The target was a DUF1822 domain-containing protein from Oscillatoriales.

Target sequence: MATFARSGARSGDNEDITPGISRGRTIDLGIQLAGNSVALIVHFTQESENKRNILLQVHPGGGKTYLPPDVELIVFDDTGGVFLEARSRSADNWIQLEFRGEPGERFSVKVALGDASIVEDFVI

Starting minibinder, the first parent: NTLFDYEDEILKIILNSMLNNPGYGSKSWYEHVFRRVYEYGSKEAKELLKEFVKKYPQFEEIYKSVQ

In silico complex, binder last:
């Protein structure tokens, strides 16, 4: 599980039934994206005792209205296989993937544009 | 390259995106964003949130719920 600033220190003991646990990350893909930066947002929601919903979003950074085209958002399962993917178009404000899993399952997320990419690992 | 709980820069990125297209996030997603803006948002982020709810009144209930 990636470390979230202050998330665990605030609430204490409501984890199993509390609606919505939201966590976010910023990924700066840097200048190699033609001056674009993007934000990767990861949002976990508890749907039942053994099921969580995962929402992944990629937003444009740097005050831009649209993502550059061909930004890829890819989810890999624990075997390294592609499980889900989305690709931005020229007029997309942001892109999203949603799936469900059991606590303890692992997945990886790749955000890419051209030759630049970042991979982040998560535990549900 | 590090994970952050929704810092003000991230909140403004999200709000600007949503002003152009509110998307189809879950209710808990919008509640979390709105609560972070209310509790920790800069003046600019709070103004963006007010503008968002004015433009998309379907979110008014969520907005009120986090006050």

None of these binders was made or assayed; their structures and binding outcomes are all predictions.

H32N replaced a histidine in the binder's helix 2 that hydrogen-bonded to target S22 and lay against both S22 and H43. The variant's predicted binding underperformed the parent's. It could not be placed reliably on the target, so its new contacts were unknown. Asparagine can still form hydrogen bonds, but it may have lacked the reach and packing surface of the ring.

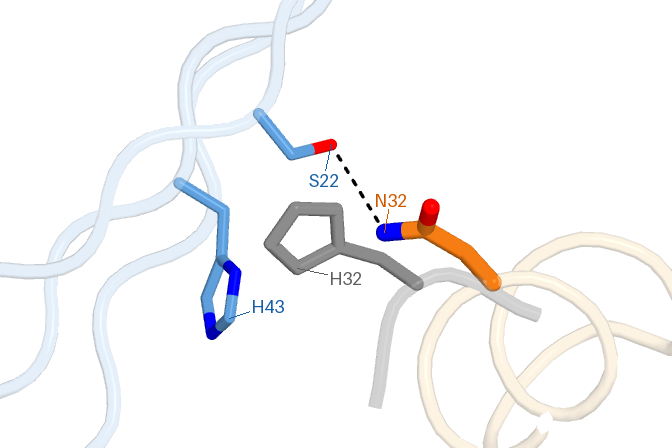
H32N beside target S22 and H43, with the old side chain in gray, the new one in orange and target residues in blue. Dashes in these pictures mark polar contacts in a single prediction; the description keeps to bonds found in a majority of the models.

W29E exchanged a helix 2 tryptophan that rested on target I41, H43, L55 and Q57. Binding was computed to be weaker than the parent's, and no dependable bound arrangement emerged. Glutamate probably could not cover this partly hydrophobic strand surface as the broad indole had, and burying its charge would have been costly.

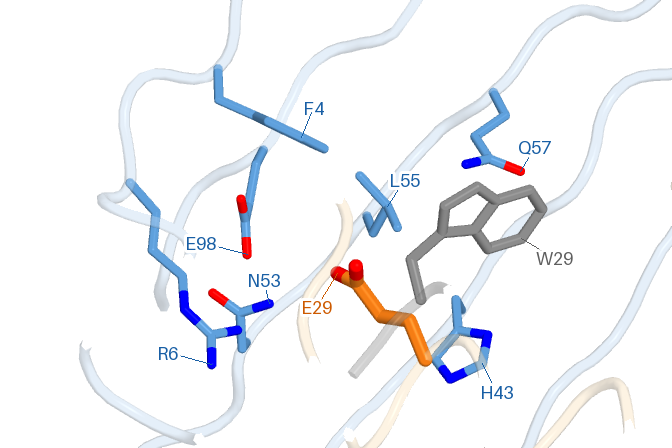
W29E among target F4, R6, H43, N53, L55, Q57 and E98.

P22F altered a binder loop proline that only grazed target W94. The model suggested that the substitution hindered recognition of the target, and it left the binder's position uncertain. So slight a contact did not explain the loss, though proline's restricted backbone may have helped shape the loop.

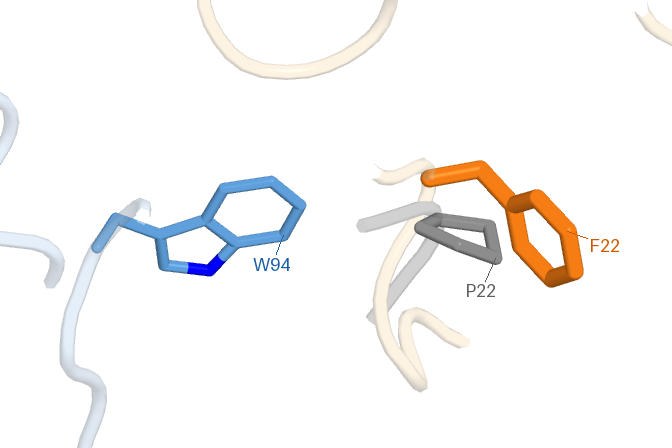
P22F near target W94.

N20Q lengthened a helix 1 side chain that leaned on target T65. Carrying it, the binder was about unchanged in predicted binding. Q20 kept the contact with T65 and also reached target N93. The extra methylene preserved the amide chemistry, and the added contact apparently brought little, so the parent was retained.

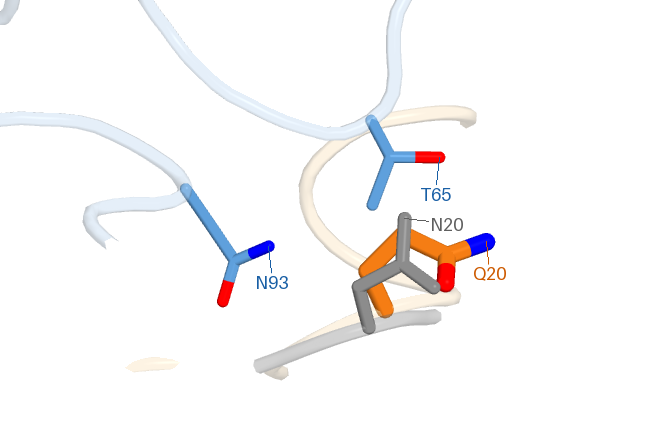
N20Q with target T65 and N93.

S28I/R36A changed two helix 2 residues: S28 hydrogen-bonded to target T45, while R36 had no lasting contact with the target. The pair worsened modelled binding and gave no trustworthy complex. Isoleucine cannot supply serine's hydroxyl, which offered a plausible cause, but the effect of removing the arginine could not be separated from it.

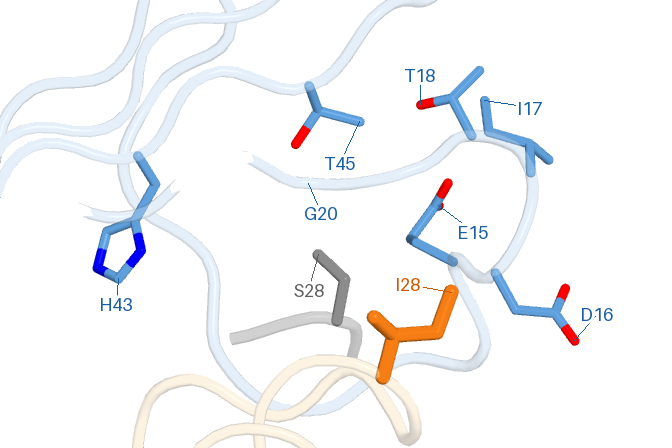
S28I with target E15, D16, I17, T18, G20, H43 and T45.

Y24F/G25K modified neighbors in a binder loop, where Y24 brushed target W94 and Q96, and G25 brushed target L55 and Q96. According to the structural model, the substitutions decreased binding. The variant's placement was unresolved. Losing the tyrosine hydroxyl, losing glycine's backbone freedom or adding a long charged chain could each have contributed.

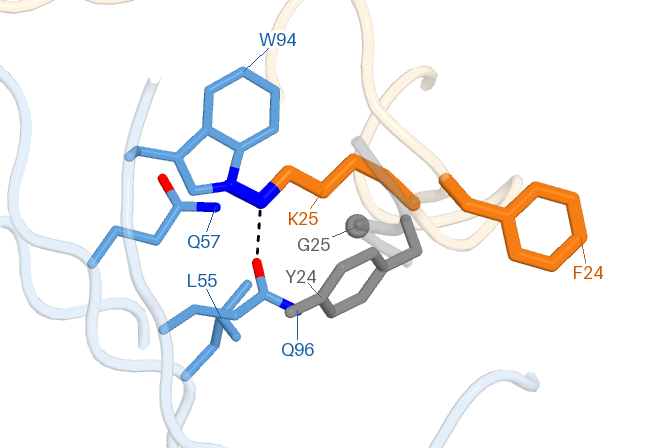
Y24F and G25K near target L55, Q57, W94 and Q96.

In S17K/Y40A, the replaced helix 1 serine had hydrogen-bonded to target H59 and nestled against H59 and W94, whereas Y40 in helix 2 made no steady target contact. In the prediction, this variant underperformed the parent by a wide margin, with no credible binding geometry. Lysine may have been too long for a site that suited a small hydroxyl, although removing Y40 could also have disturbed the binder's own fold.

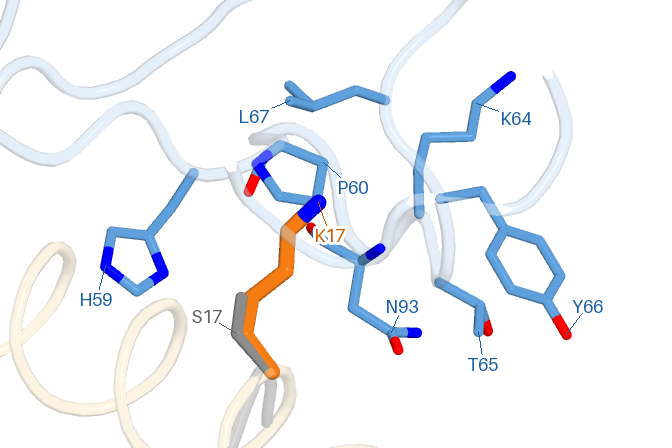
S17K laid onto the parent's pose, with target H59, P60, K64, T65, Y66, L67 and N93.

N21D/H32S involved binder loop residue N21, which touched target N93 and made a backbone hydrogen bond to target W94, and binder H32, the partner of target S22 and H43. The variant's binding was predicted to be weaker than that of the parent. Its contacts could not be assigned. Another small polar replacement for H32 fitted the idea that the ring mattered, but the new charge at position 21 was also a candidate.

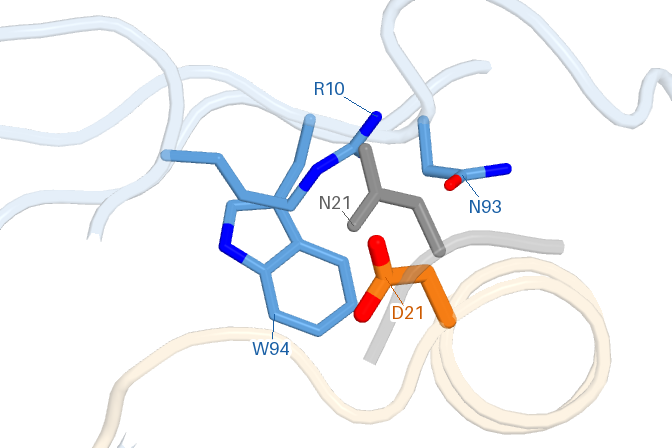
N21D with target R10, N93 and W94.

N21L changed only that loop asparagine, next to target N93 and W94. The model suggested that it severely hindered recognition, and no well-defined complex was found. Leucine is close to asparagine in size but has no polar group, so the amide probably mattered, either in meeting the target loop or in holding the binder's backbone in position.

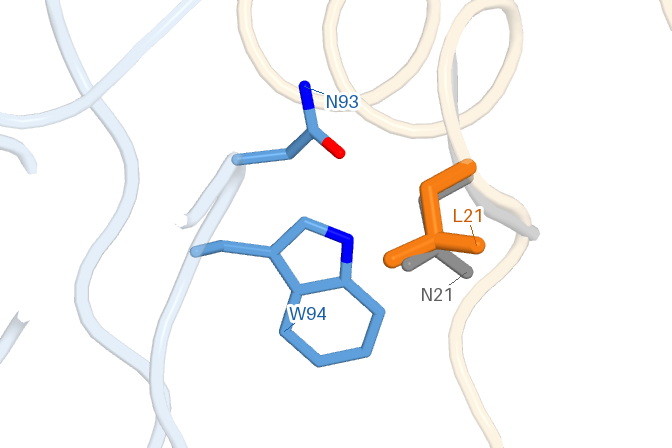
N21L superimposed on the parent's pose, beside target N93 and W94.

Y6H/S26Y affected two binder loops. Y6 lay along target S22, R23, G24 and I41, and S26 only skimmed target L55. With these substitutions the binder was impaired in computed binding relative to the parent, and its orientation was uncertain. A smaller, more polar ring at position 6 may have covered the strands less well, or the bulk at position 26 may have crowded the interface.

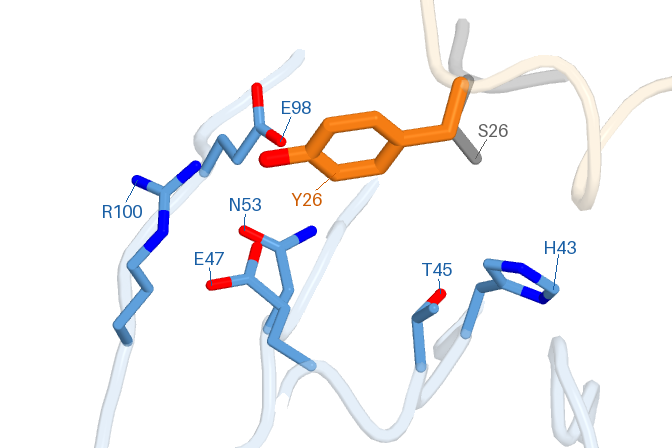
S26Y laid onto the parent's pose, with target H43, T45, E47, N53, E98 and R100.

S26A removed just the hydroxyl from the same binder serine at the edge of target L55. It worsened predicted binding and yielded no reliable placement. The faint original contact did not account for this. A role for serine in organizing its own loop would fit both variants at this position, but remained a guess.

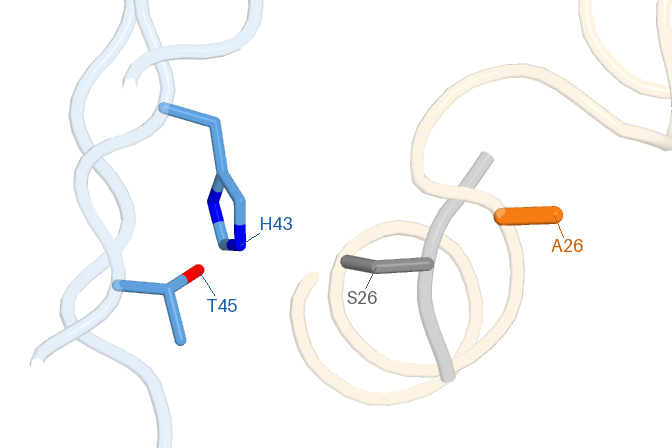
S26A overlaid on the parent's pose, near target H43 and T45.

D5F put an aromatic ring in place of a binder loop aspartate that lightly touched target S22 and G24. According to the structural model, binding decreased. No settled complex was available to show why. The aspartate may have helped start helix 1, as acidic residues near a helix's beginning often do.

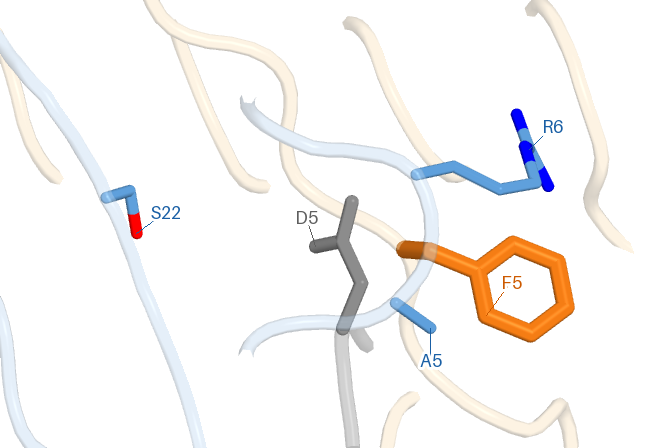
D5F laid onto the parent's pose, with target A5, R6 and S22.

Y6K/I13V replaced the binder tyrosine that spanned target S22, R23, G24 and I41, and shortened a helix 1 isoleucine that sat on target A39. The variant's modelled binding fell short of the parent's, and its interface was undetermined. Both substitutions plausibly reduced packing, and lysine brought a positive charge near target R23, but neither was tested alone.

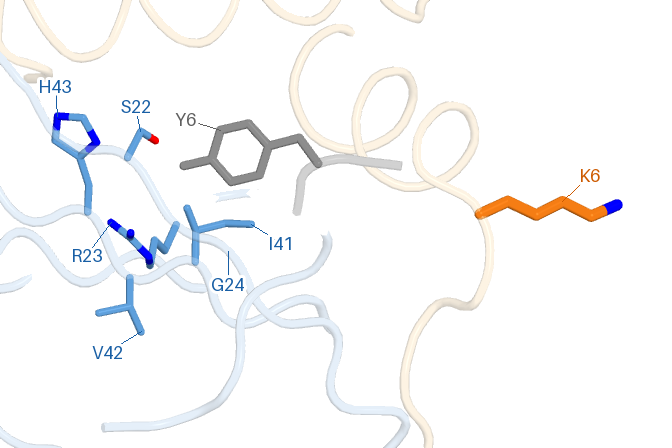
Y6K superimposed on the parent's pose, with target S22, R23, G24, I41, V42 and H43.

H32D introduced an acid where the binder's histidine had met target S22 and H43. Binding was expected to be weaker than the parent's, and the variant found no convincing fit. Asparagine, aspartate and, within a pair, serine had now all fared poorly here, suggesting that short polar groups did not reproduce the imidazole's shape and reach.

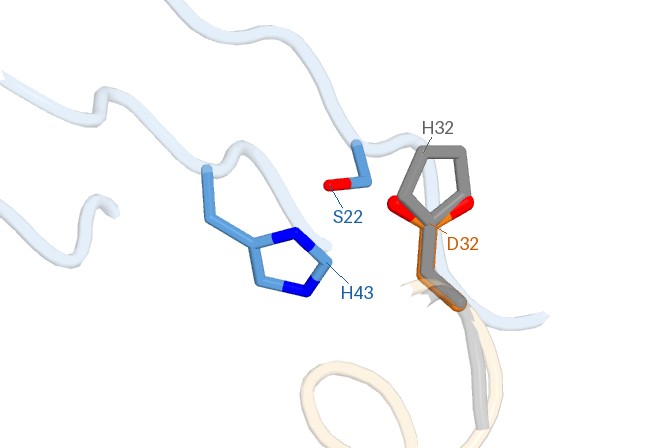
H32D overlaid on the parent's pose, beside target S22 and H43.

Y24N placed a small amide at the binder loop position where tyrosine had made only glancing contact with target W94 and Q96. The model suggested that it greatly enhanced recognition of the target. N24 formed both backbone and side-chain hydrogen bonds with target Q96. Nearby, binder M18 came to rest on target W94, and binder N21 gained a hydrogen bond to target N93 while losing its backbone bond to W94. The compact amide probably let the loop pair with the glutamine in a way that an aromatic ring could not. This variant became the parent.

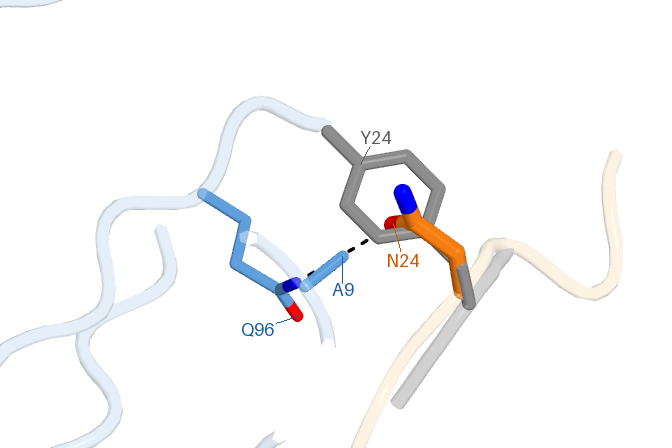
Y24N with target A9 and Q96.

N20Q/W29F was made on the new parent, in which N20 touched target T65 and W29 covered target H43, L55 and Q57. Carrying the pair, the binder was heavily impaired in predicted binding. Q20 again added target N93, and F29 kept the tryptophan's partners and made a backbone hydrogen bond to target H43, but the binder shifted. Its I13 reached target G61, its H32 hydrogen-bonded to target T26, and its N21 traded the bond to target N93 for the earlier one to W94. Binder Y6 and M18 lost contact with target I41 and W94, respectively. Since N20Q had been neutral on the earlier parent, the smaller ring at position 29 was the likelier cause, though it was not isolated.

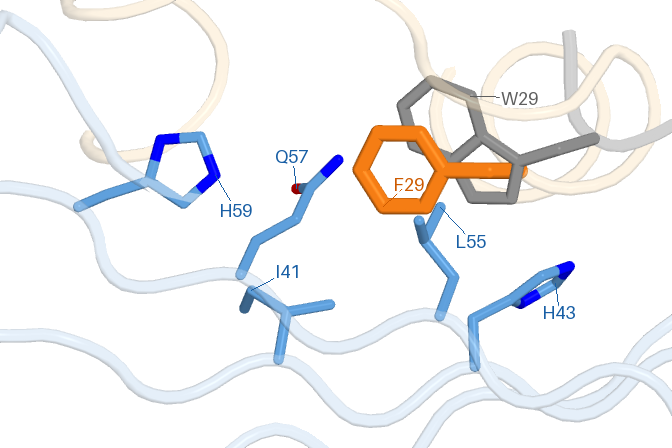
W29F among target I41, H43, L55, Q57 and H59.

H32N was tried again, now alongside N24, in a parent whose histidine lay against target S22 and H43. The substitution sharply worsened computed binding, and no reliable complex remained. The remodelled loop evidently did not compensate. Because H32 had no steady hydrogen bond to the target in this parent, the result pointed toward the ring's packing as its useful feature.

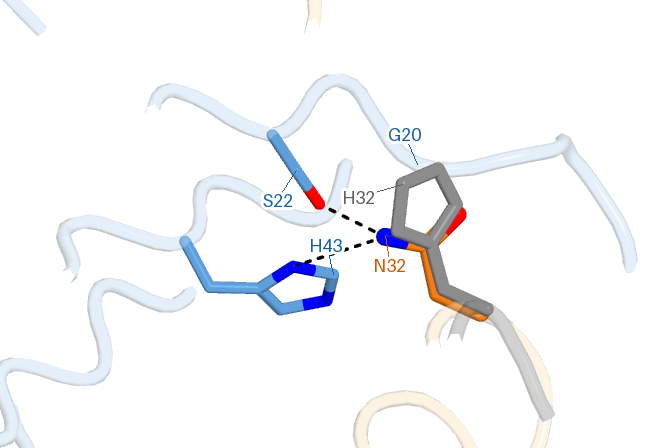
H32N with target G20, S22 and H43.

N1S/S65K changed both ends of the binder. N1 made marginal contact with target D121 and F122, and S65 in helix 4 had no persistent target contact. According to the structural model, the pair increased binding. Neither new residue engaged the target steadily. However, binder L3 gained contacts with target G24 and E120, and binder N21 recovered its backbone hydrogen bond to target W94, while binder S17 and M18 stopped packing against that tryptophan. The benefit may have been indirect, through better seating of the N-terminal loop, and could not be assigned to either substitution. Both were carried forward with Y24N.

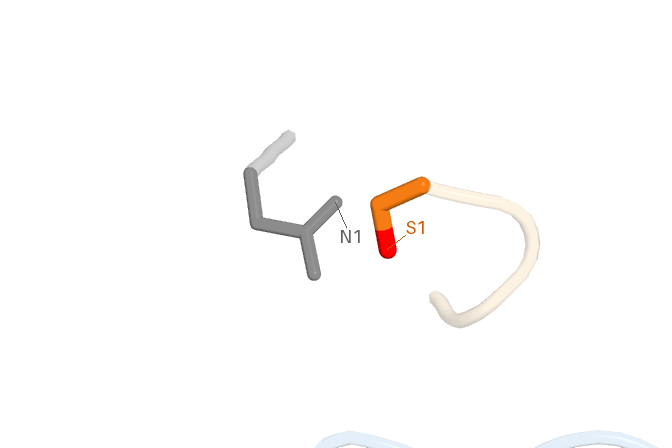
N1S, with the old binder laid onto the new pose and no target residue close enough to be drawn.

Y6F/W29F altered two binder aromatics. Y6 rested on target S22, R23 and I41, while W29 lay over target H43, L55 and Q57 and made a backbone hydrogen bond to H43. The variant was predicted to underperform the parent greatly. F6 retained only target I41, and F29 touched target I41, H43, L55 and Q57 without the hydrogen bond. Binder L3 also lost target E120, and binder N24 lost its backbone bond to target Q96. Both variants containing W29F had fared much worse, consistent with a need for the full indole, although the missing tyrosine hydroxyl could have contributed here.

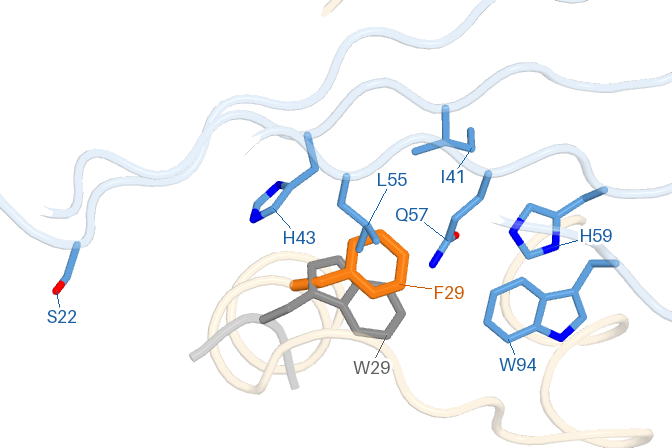
W29F with target S22, I41, H43, L55, Q57, H59 and W94.

The best design overall was N1S/Y24N/S65K, which had a confidently modelled interface and far better predicted binding than the starting design.

Final sequence: STLFDYEDEILKIILNSMLNNPGNGSKSWYEHVFRRVYEYGSKEAKELLKEFVKKYPQFEEIYKKVQ

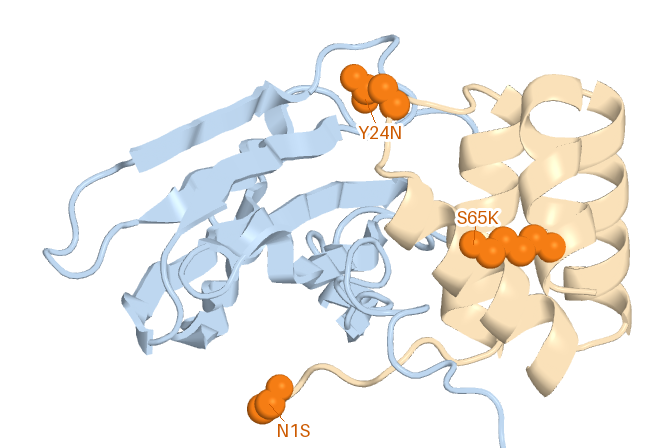
The whole final complex, with the target in pale blue, the binder in pale orange and the side chains that differ from the start as orange spheres.

The predictions favored a binder that covered the target's strands with rings and aliphatic side chains and met the surrounding polar groups with compact hydrogen-bonding residues. At the binder's N-terminus, T2 hydrogen-bonded to target R25 and E120, L3 lay against target R23 through R25, E120 and F122, and F4 paired backbone to backbone with target G24. Binder I10, I13 and I14 supplied nonpolar packing across target R25, A39, I41, H59 and G61. Most of these positions were never varied, so their roles rested on the modelled structure alone.

Among the varied binder positions, the predictions favored tryptophan at 29 over target H43, L55 and Q57, histidine at 32 against target S22, and asparagines at 21, facing target N93 and W94, and at 24, pairing with target Q96. Paired substitutions gave less direct support for tyrosine at 6 and for serines at 17 and 28, which in the final design hydrogen-bonded to target H59 and H43, respectively. Position 20 accepted either amide. The predictions disfavored shrinking the interface rings or replacing them with charges, putting bulky groups in place of the small hydrogen-bonding residues, and treating lightly contacting binder loop residues such as D5, P22 and S26 as free to change.